# Substitutions at an antibody interface with HypA

The site on HypA, a hydrogenase maturation nickel metallochaperone from a Rhodospirillaceae bacterium, poses a mixed chemical problem. A helix exposes phenylalanine, proline and methionine side chains between a glutamate and a lysine, so a binder has to cover a nonpolar patch while accommodating opposite charges at its edges.

Target sequence: MHEVSLCESILKILEKKAQEDGFSQVVKVQLTVGEYSGACQESMAFCFPMVAKGTLAEGAELEFQSVEGTDLRVSKLEVG

Starting antibody Fv: VH: EVQLVESGGGLVQPKGSLKLSCAASGFTFSNDWMNWVRQAPGKGLEWVARISSKSQNYVTYYADSVKDRFTISRDDSQSMLYLQMNNLKTEDTAMYYCVRELFDYWGQGTSVTVSS VL: DIQMTQSPASLSASVGETVTITCRASGNIDKLLAWFQQKQGKSPQLLVYNANKLEDGVPSRFSGSGSGTQYSLKINSLQPEDFGSYYCQHLSETLVTFGGGTKLEIK

Structure prediction before any mutation:
Amino acid sequence: MHEVSLCESILKILEKKAQEDGFSQVVKVQLTVGEYSGACQESMAFCFPMVAKGTLAEGAELEFQSVEGTDLRVSKLEVG
Amino acid sequence: EVQLVESGGGLVQPKGSLKLSCAASGFTFSNDWMNWVRQAPGKGLEWVARISSKSQNYVTYYADSVKDRFTISRDDSQSMLYLQMNNLKTEDTAMYYCVRELFDYWGQGTSVTVSS
Amino acid sequence: DIQMTQSPASLSASVGETVTITCRASGNIDKLLAWFQQKQGKSPQLLVYNANKLEDGVPSRFSGSGSGTQYSLKINSLQPEDFGSYYCQHLSETLVTFGGGTKLEIK
């Protein structure tokens, strides 16, 4: 599933940021999602909890900010 | 320590109604989709209903066997999940479990018996 | 809707044996499959999620495998505490489907 791979990539970004900034838990992730990014927000919201289980992002809320274009990035992070 | 505690089960006659409750604690309840699963005596597991999280706008889904008779709902301010069961049938006799989104935590169940 | 066919329906084995329980999906479920153990009189407990990932606290003698439409739960070196019922489960965006169950009895 395409969205599973996207969610795994997001987790790698979160893990790298956690190493750099010294946090160990993520509570909320806001994604900026371009309409031409190829991401389906509903499928990502379904997949993310399963992919995040057992990681620093377990139980984290996933929130979307829709934009024009192809952008797909982590735009805001709440840590615990 | 995630806890899910069901209540409201009991003995009810066919065509009667019953409302089940589930008190949740130990996690951010509003972030999770929630489920009801049932198990008739000596039988397997049957999913009944689910309701999506706050961020997904509380959309509900039902098994065909209960559609139009059961209503799942939630109150995030009290961390409560509900199942309103109307027009009950003998085949609704089961243990009813409250289960969180990834099915990693289950309550101990509340027993419903539909019998004349 | 995806249908889950679990086999066998019942199984008897001795302590120390290795057993395998299987689930077949009517269509590709992309490893969105879990395995549950239910001991008599208790709530089900998650063993394996995402087809092959072991839940914390579950003994390593349990393992899940499979892809596409066919999945298996393997229990190596069966212990007395492993008897009970086992269920596979598929989780989609809208629906949840359980297999029919496998009752594991220790001979």

All structures and effects are computed rather than measured, with each effect resting on how a structure prediction model rates the interface. Numbering is sequential along each chain. Binder residues are marked VH or VL, and unmarked residues belong to the target.

In the starting design, VH L102, VL L32 and VL L91 share the nonpolar patch of target F46, P49 and M50. Target K53 lies against VL Y49 and forms salt bridges with VH D104 and VL E55.

## The surroundings of target M50 and K53

VH L102W, in CDR-H3, is predicted to weaken binding greatly. The leucine rests against P49, M50 and K53, whereas the tryptophan mutant cannot be placed reliably on the target. The indole ring is probably too large for this space.

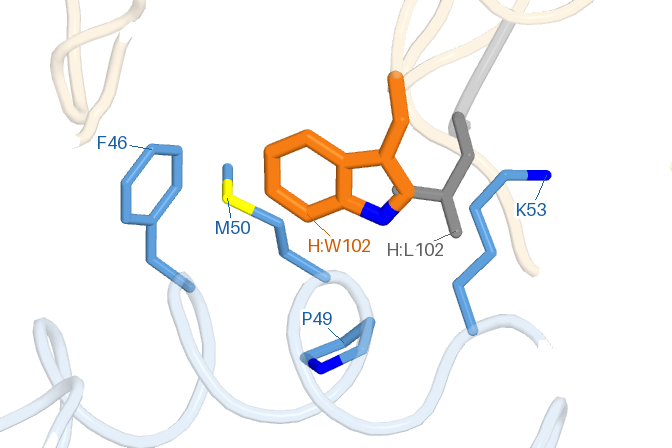
VH L102W near target F46, P49, M50 and K53, with the old side chain in gray, the new one in orange and target residues in blue. Dashes in these pictures mark polar contacts in a single prediction; the discussion ignores those that don't recur across predictions.

The framework substitution VL Y49F leaves predicted affinity about the same. Both rings lie against K53, which suggests that the tyrosine hydroxyl contributes little. Like other neutral substitutions, it is not carried forward.

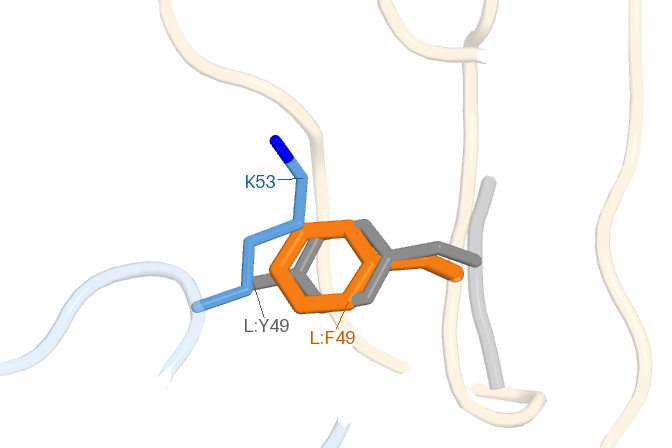
VL Y49F beside target K53.

With VL Y49M, predicted affinity is lower. The model finds no dependable binding arrangement once methionine replaces the ring beside K53. A flat, rigid surface may support the hydrocarbon portion of the lysine better than a flexible chain does.

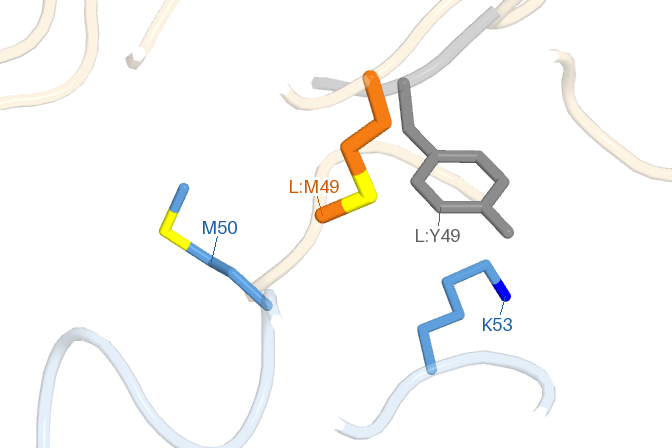
VL Y49M with target M50 and K53.

The mutant combining VH D104T in CDR-H3 with VL L91F and VL S92T in CDR-L3 is expected to bind about as well as the starting design. VH T104 gives up a salt bridge to K53, VL F91 covers F46 and M50 as the leucine does, and VL 92 still only grazes F46. Elsewhere, VH W33 meets F46 and VL E93 loses its hydrogen bond to S43. Gains and losses may cancel, but the individual effects cannot be separated.

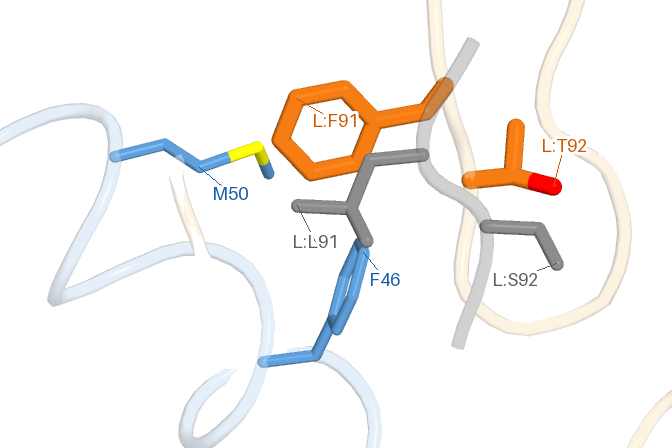
VL L91F and VL S92T with target F46 and M50.

The VH L102R mutant is expected to be a weaker binder. The leucine's contacts with P49, M50 and K53 give way to an uncertain placement. Arginine would bring positive charge next to a lysine and a nonpolar patch, and, like tryptophan, it may be too large here.

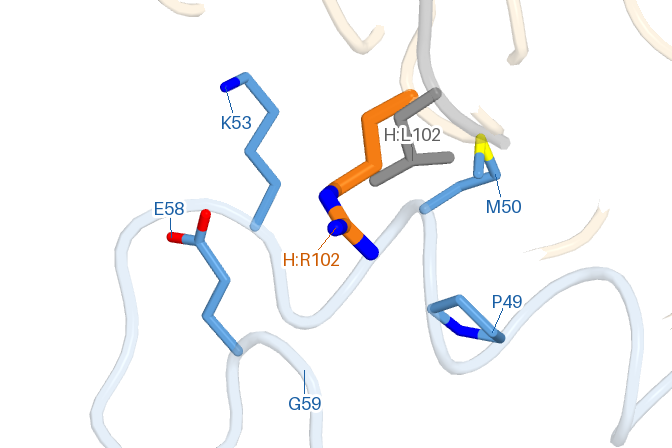
VH L102R with target P49, M50, K53 and E58.

## The flanks of the target helix

VH Q56L, in CDR-H2, has little effect on predicted affinity. Leucine settles against A45, which the glutamine only brushes. Alanine offers just a methyl group, so the added burial may be too small to matter.

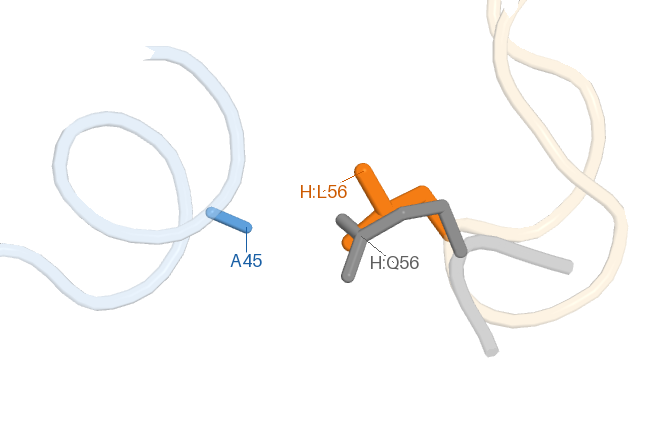
VH Q56L beside target A45.

Predicted affinity is much lower with the framework substitution VL E55Y. The glutamate pairs with K53, and the mutant has no well-defined position on the target. Loss of the charge pair, the added bulk of tyrosine, or both could be responsible.

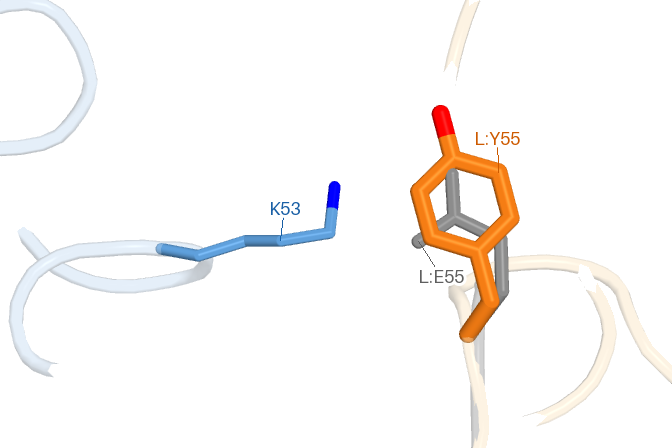
VL E55Y beside target K53, with the mutant laid onto the earlier design's pose.

Together, VH Q56R, VL L32F and VL E93P leave predicted binding essentially unchanged. VH R56 forms a salt bridge with E42 and contacts A45, while VL F32 in CDR-L1 reaches V4 and F46 as well as M50. VL P93 stays against F46 but lacks the glutamate's hydrogen bond to S43. The broader contact brings no net benefit, and the starting design remains the best design so far.

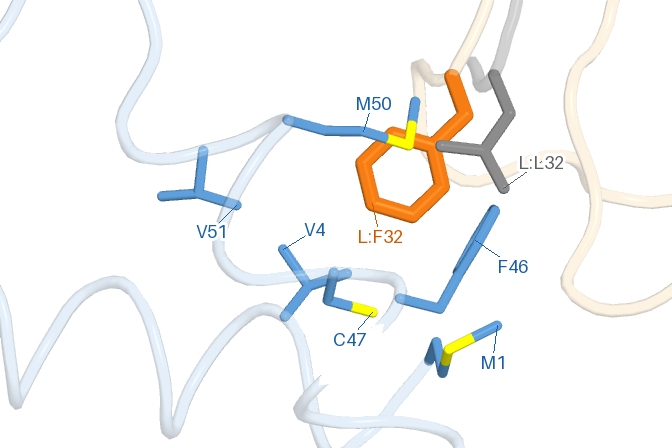
VL L32F among target residues including V4, F46 and M50.

## The CDR3 loops over target F46

VL S92A, in CDR-L3, is predicted to strengthen binding. Serine and alanine both make only marginal contact with F46, but their neighbors shift. VH W33 comes against F46, VL L91 and VL E93 draw back from it, and VL E93 loses its hydrogen bond to S43. Removing the hydroxyl may let the loop settle differently, although the contacts do not clearly explain the gain. This mutant becomes the best design so far.

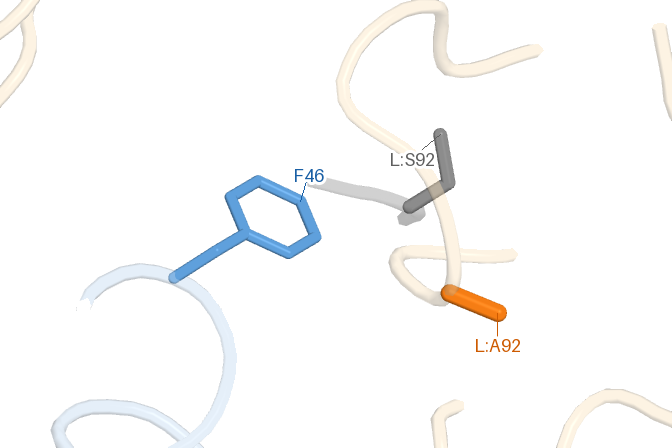
VL S92A near target F46, with the old binder laid onto the new pose.

Added to that design, VH E101L in CDR-H3 makes no appreciable difference to predicted affinity. The glutamate contacts P49, whereas leucine spans F46, P49 and M50. VH W33 also meets A45, VH Y61 meets E42, and VL D30 hydrogen bonds to the M1 backbone. However, VL L32 comes away from M50, which may offset these gains. The substitution is not retained here.

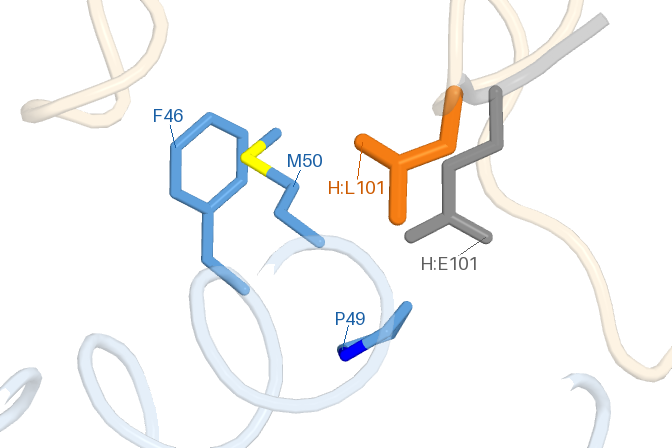
VH E101L with target F46, P49 and M50.

The VL E93I mutant is expected to be a much weaker binder than the best design so far. The glutamate now only skims F46, and with isoleucine the complex is not modelled reliably. So light a contact does not explain so large a loss.

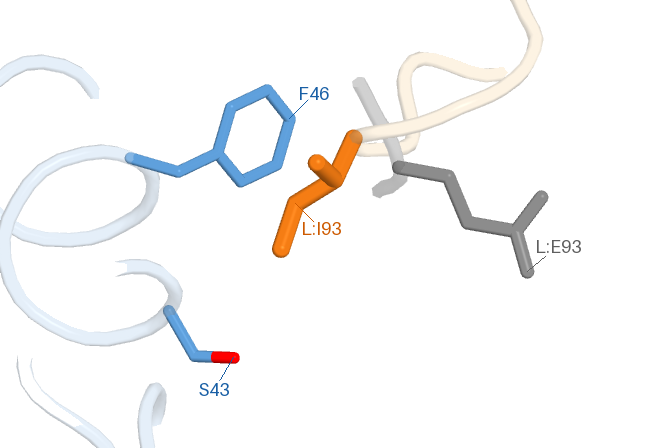
VL E93I with target S43 and F46.

When VL E93I is combined with VL K31I and VL L91P, predicted affinity is higher. VL I93 now lies against E42 and F46, and VL P91 keeps the leucine's contact with M50. In CDR-L1, VL I31 reaches V4, where the lysine has no stable target contact. Proline restricts the backbone and might shape CDR-L3 to accommodate isoleucine, but the gain can be assigned only to the set. All three join VL S92A in the best design so far.

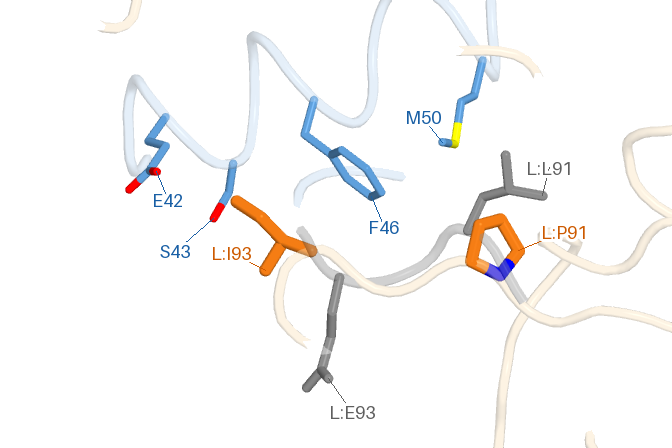
VL L91P and VL E93I with target E42, S43, F46 and M50.

## The target N terminus and the adjoining nonpolar patch

VL D30W, in CDR-L1, is predicted to weaken binding. The aspartate sits against V4, close to the like charge of E8, while tryptophan contacts M1 instead. Any relief of repulsion is apparently outweighed, perhaps because the large ring trades V4 for a more mobile chain end. VL D30 stays.

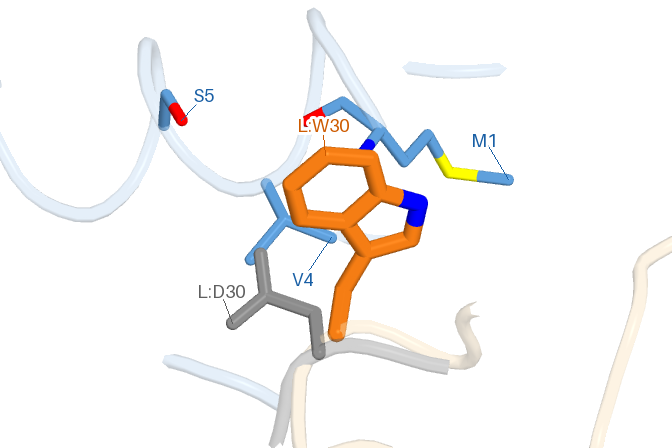
VL D30W with target M1, V4 and S5.

In the current background, the VH E101L mutant is expected to be a stronger binder. Leucine again extends the contact from P49 alone to F46, P49 and M50, this time with no loss elsewhere. A hydrocarbon side chain plausibly suits this patch better than a carboxylate, which is costly to remove from water. Given the earlier neutral result, the benefit appears to depend on the altered VL loops. The substitution is carried forward.

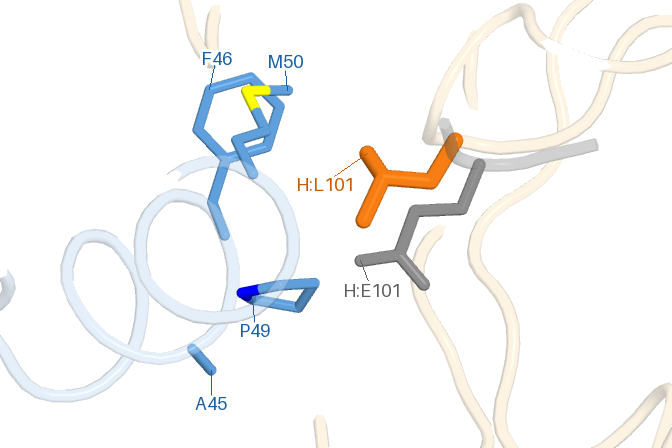
VH E101L with target A45, F46, P49 and M50.

## The charged edges at target K53 and E42

With VL Y49R, predicted affinity is far lower. Arginine keeps the tyrosine's contact with K53 and adds a hydrogen bond to its backbone, but it also places two positive charges close together. VL D30 separates from V4, and VL L32 from M50. Repulsion and loss of the ring may thus unsettle distant parts of the interface.

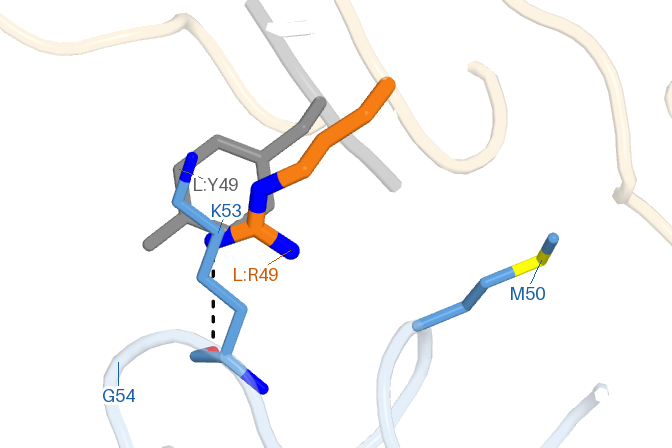
VL Y49R with target M50, K53 and G54.

VL Y49F, made on the best design so far, is predicted neither to strengthen nor to weaken binding. Phenylalanine preserves the contact with K53, as it does in the starting design. Alongside the methionine and arginine mutants, this points to the uncharged aromatic ring as the useful feature.

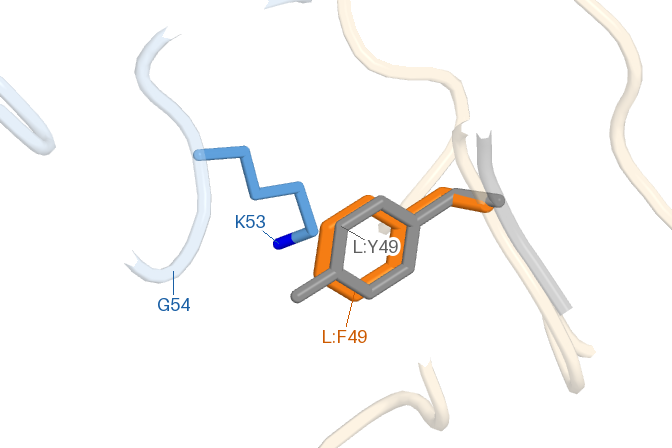
VL Y49F with target K53 and G54.

Combining VH D32N, VH V59N and VL Y49F gives a similar predicted affinity. VH 32, in CDR-H1, has no persistent target contact in either form, and VL F49 remains against K53. In CDR-H2, VH N59 hydrogen bonds to E42, which the valine scarcely reaches. VH W33 also gains contact with E42, and VL D30 a hydrogen bond to the M1 backbone, without evident benefit.

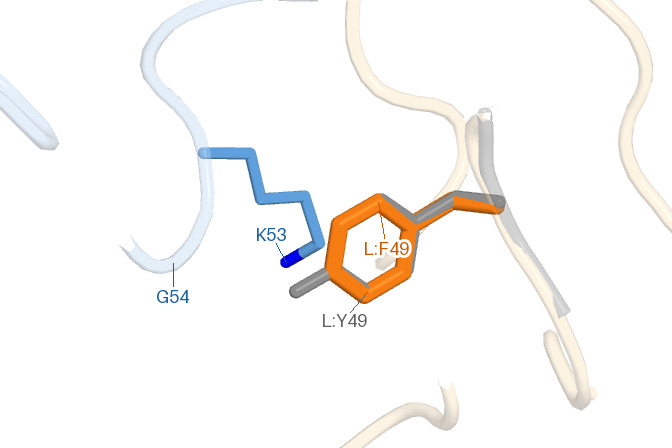
VL Y49F from the combined mutant, with target K53 and G54.

VH V59N alone also leaves predicted affinity about level. The hydrogen bond to E42 again replaces a glancing contact, and VL D30 again bonds to the M1 backbone. Such bonds may do little more than replace those made with water. VH V59 is kept.

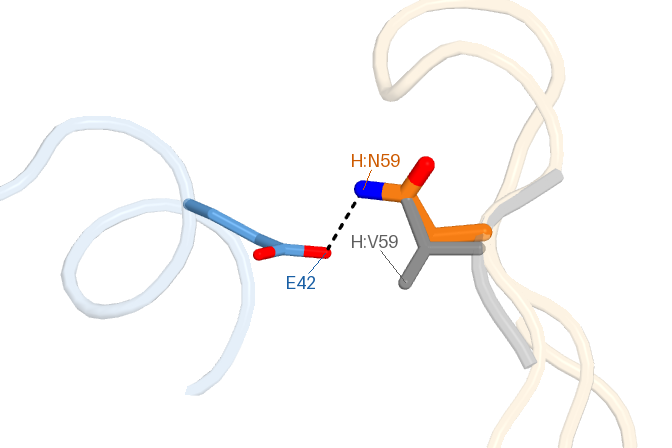
VH V59N beside target E42.

## The interface as a whole

The best design overall carries VH E101L with VL K31I, VL L91P, VL S92A and VL E93I. It is expected to be a much stronger binder than the starting design, and its interface is modelled with confidence.

Final sequence: VH: EVQLVESGGGLVQPKGSLKLSCAASGFTFSNDWMNWVRQAPGKGLEWVARISSKSQNYVTYYADSVKDRFTISRDDSQSMLYLQMNNLKTEDTAMYYCVRLLFDYWGQGTSVTVSS VL: DIQMTQSPASLSASVGETVTITCRASGNIDILLAWFQQKQGKSPQLLVYNANKLEDGVPSRFSGSGSGTQYSLKINSLQPEDFGSYYCQHPAITLVTFGGGTKLEIK

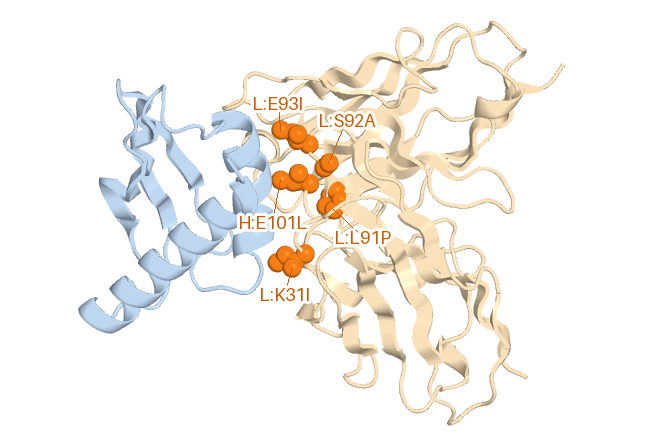
The whole final complex, with the target in pale blue, the binder in pale orange and side chains that differ from the start as orange spheres.

The predictions favor moderately sized nonpolar side chains over target F46, P49 and M50. Leucines at VH 101 and VH 102 cover the center, VL L32 and VL P91 meet M50, and VH W33 and VL I93 contact F46. Alanine is preferred to serine at VL 92, probably for indirect reasons. Context matters, since VL I93 is favored only in the company of VL I31 and VL P91, and VH L101 helps only once that set is present.

Around target K53, the predictions favor an aromatic ring at VL 49 and glutamate at VL 55. VH D104 supplies another salt bridge, although its loss is tolerated in one combined mutant. Hydrogen bonds complete the modelled interface, from VL N50 to the M50 backbone, VL D30 to H2 and VH Y61 to E42.

The predictions disfavor bulky or positively charged replacements for VH L102, loss of the ring at VL 49, tyrosine at VL 55 and tryptophan at VL 30. Extra contacts from VH 56 or VH 59 to target E42 and A45 bring no predicted gain, so fitting the nonpolar patch while preserving the surroundings of K53 appears to matter more than adding contacts at that edge.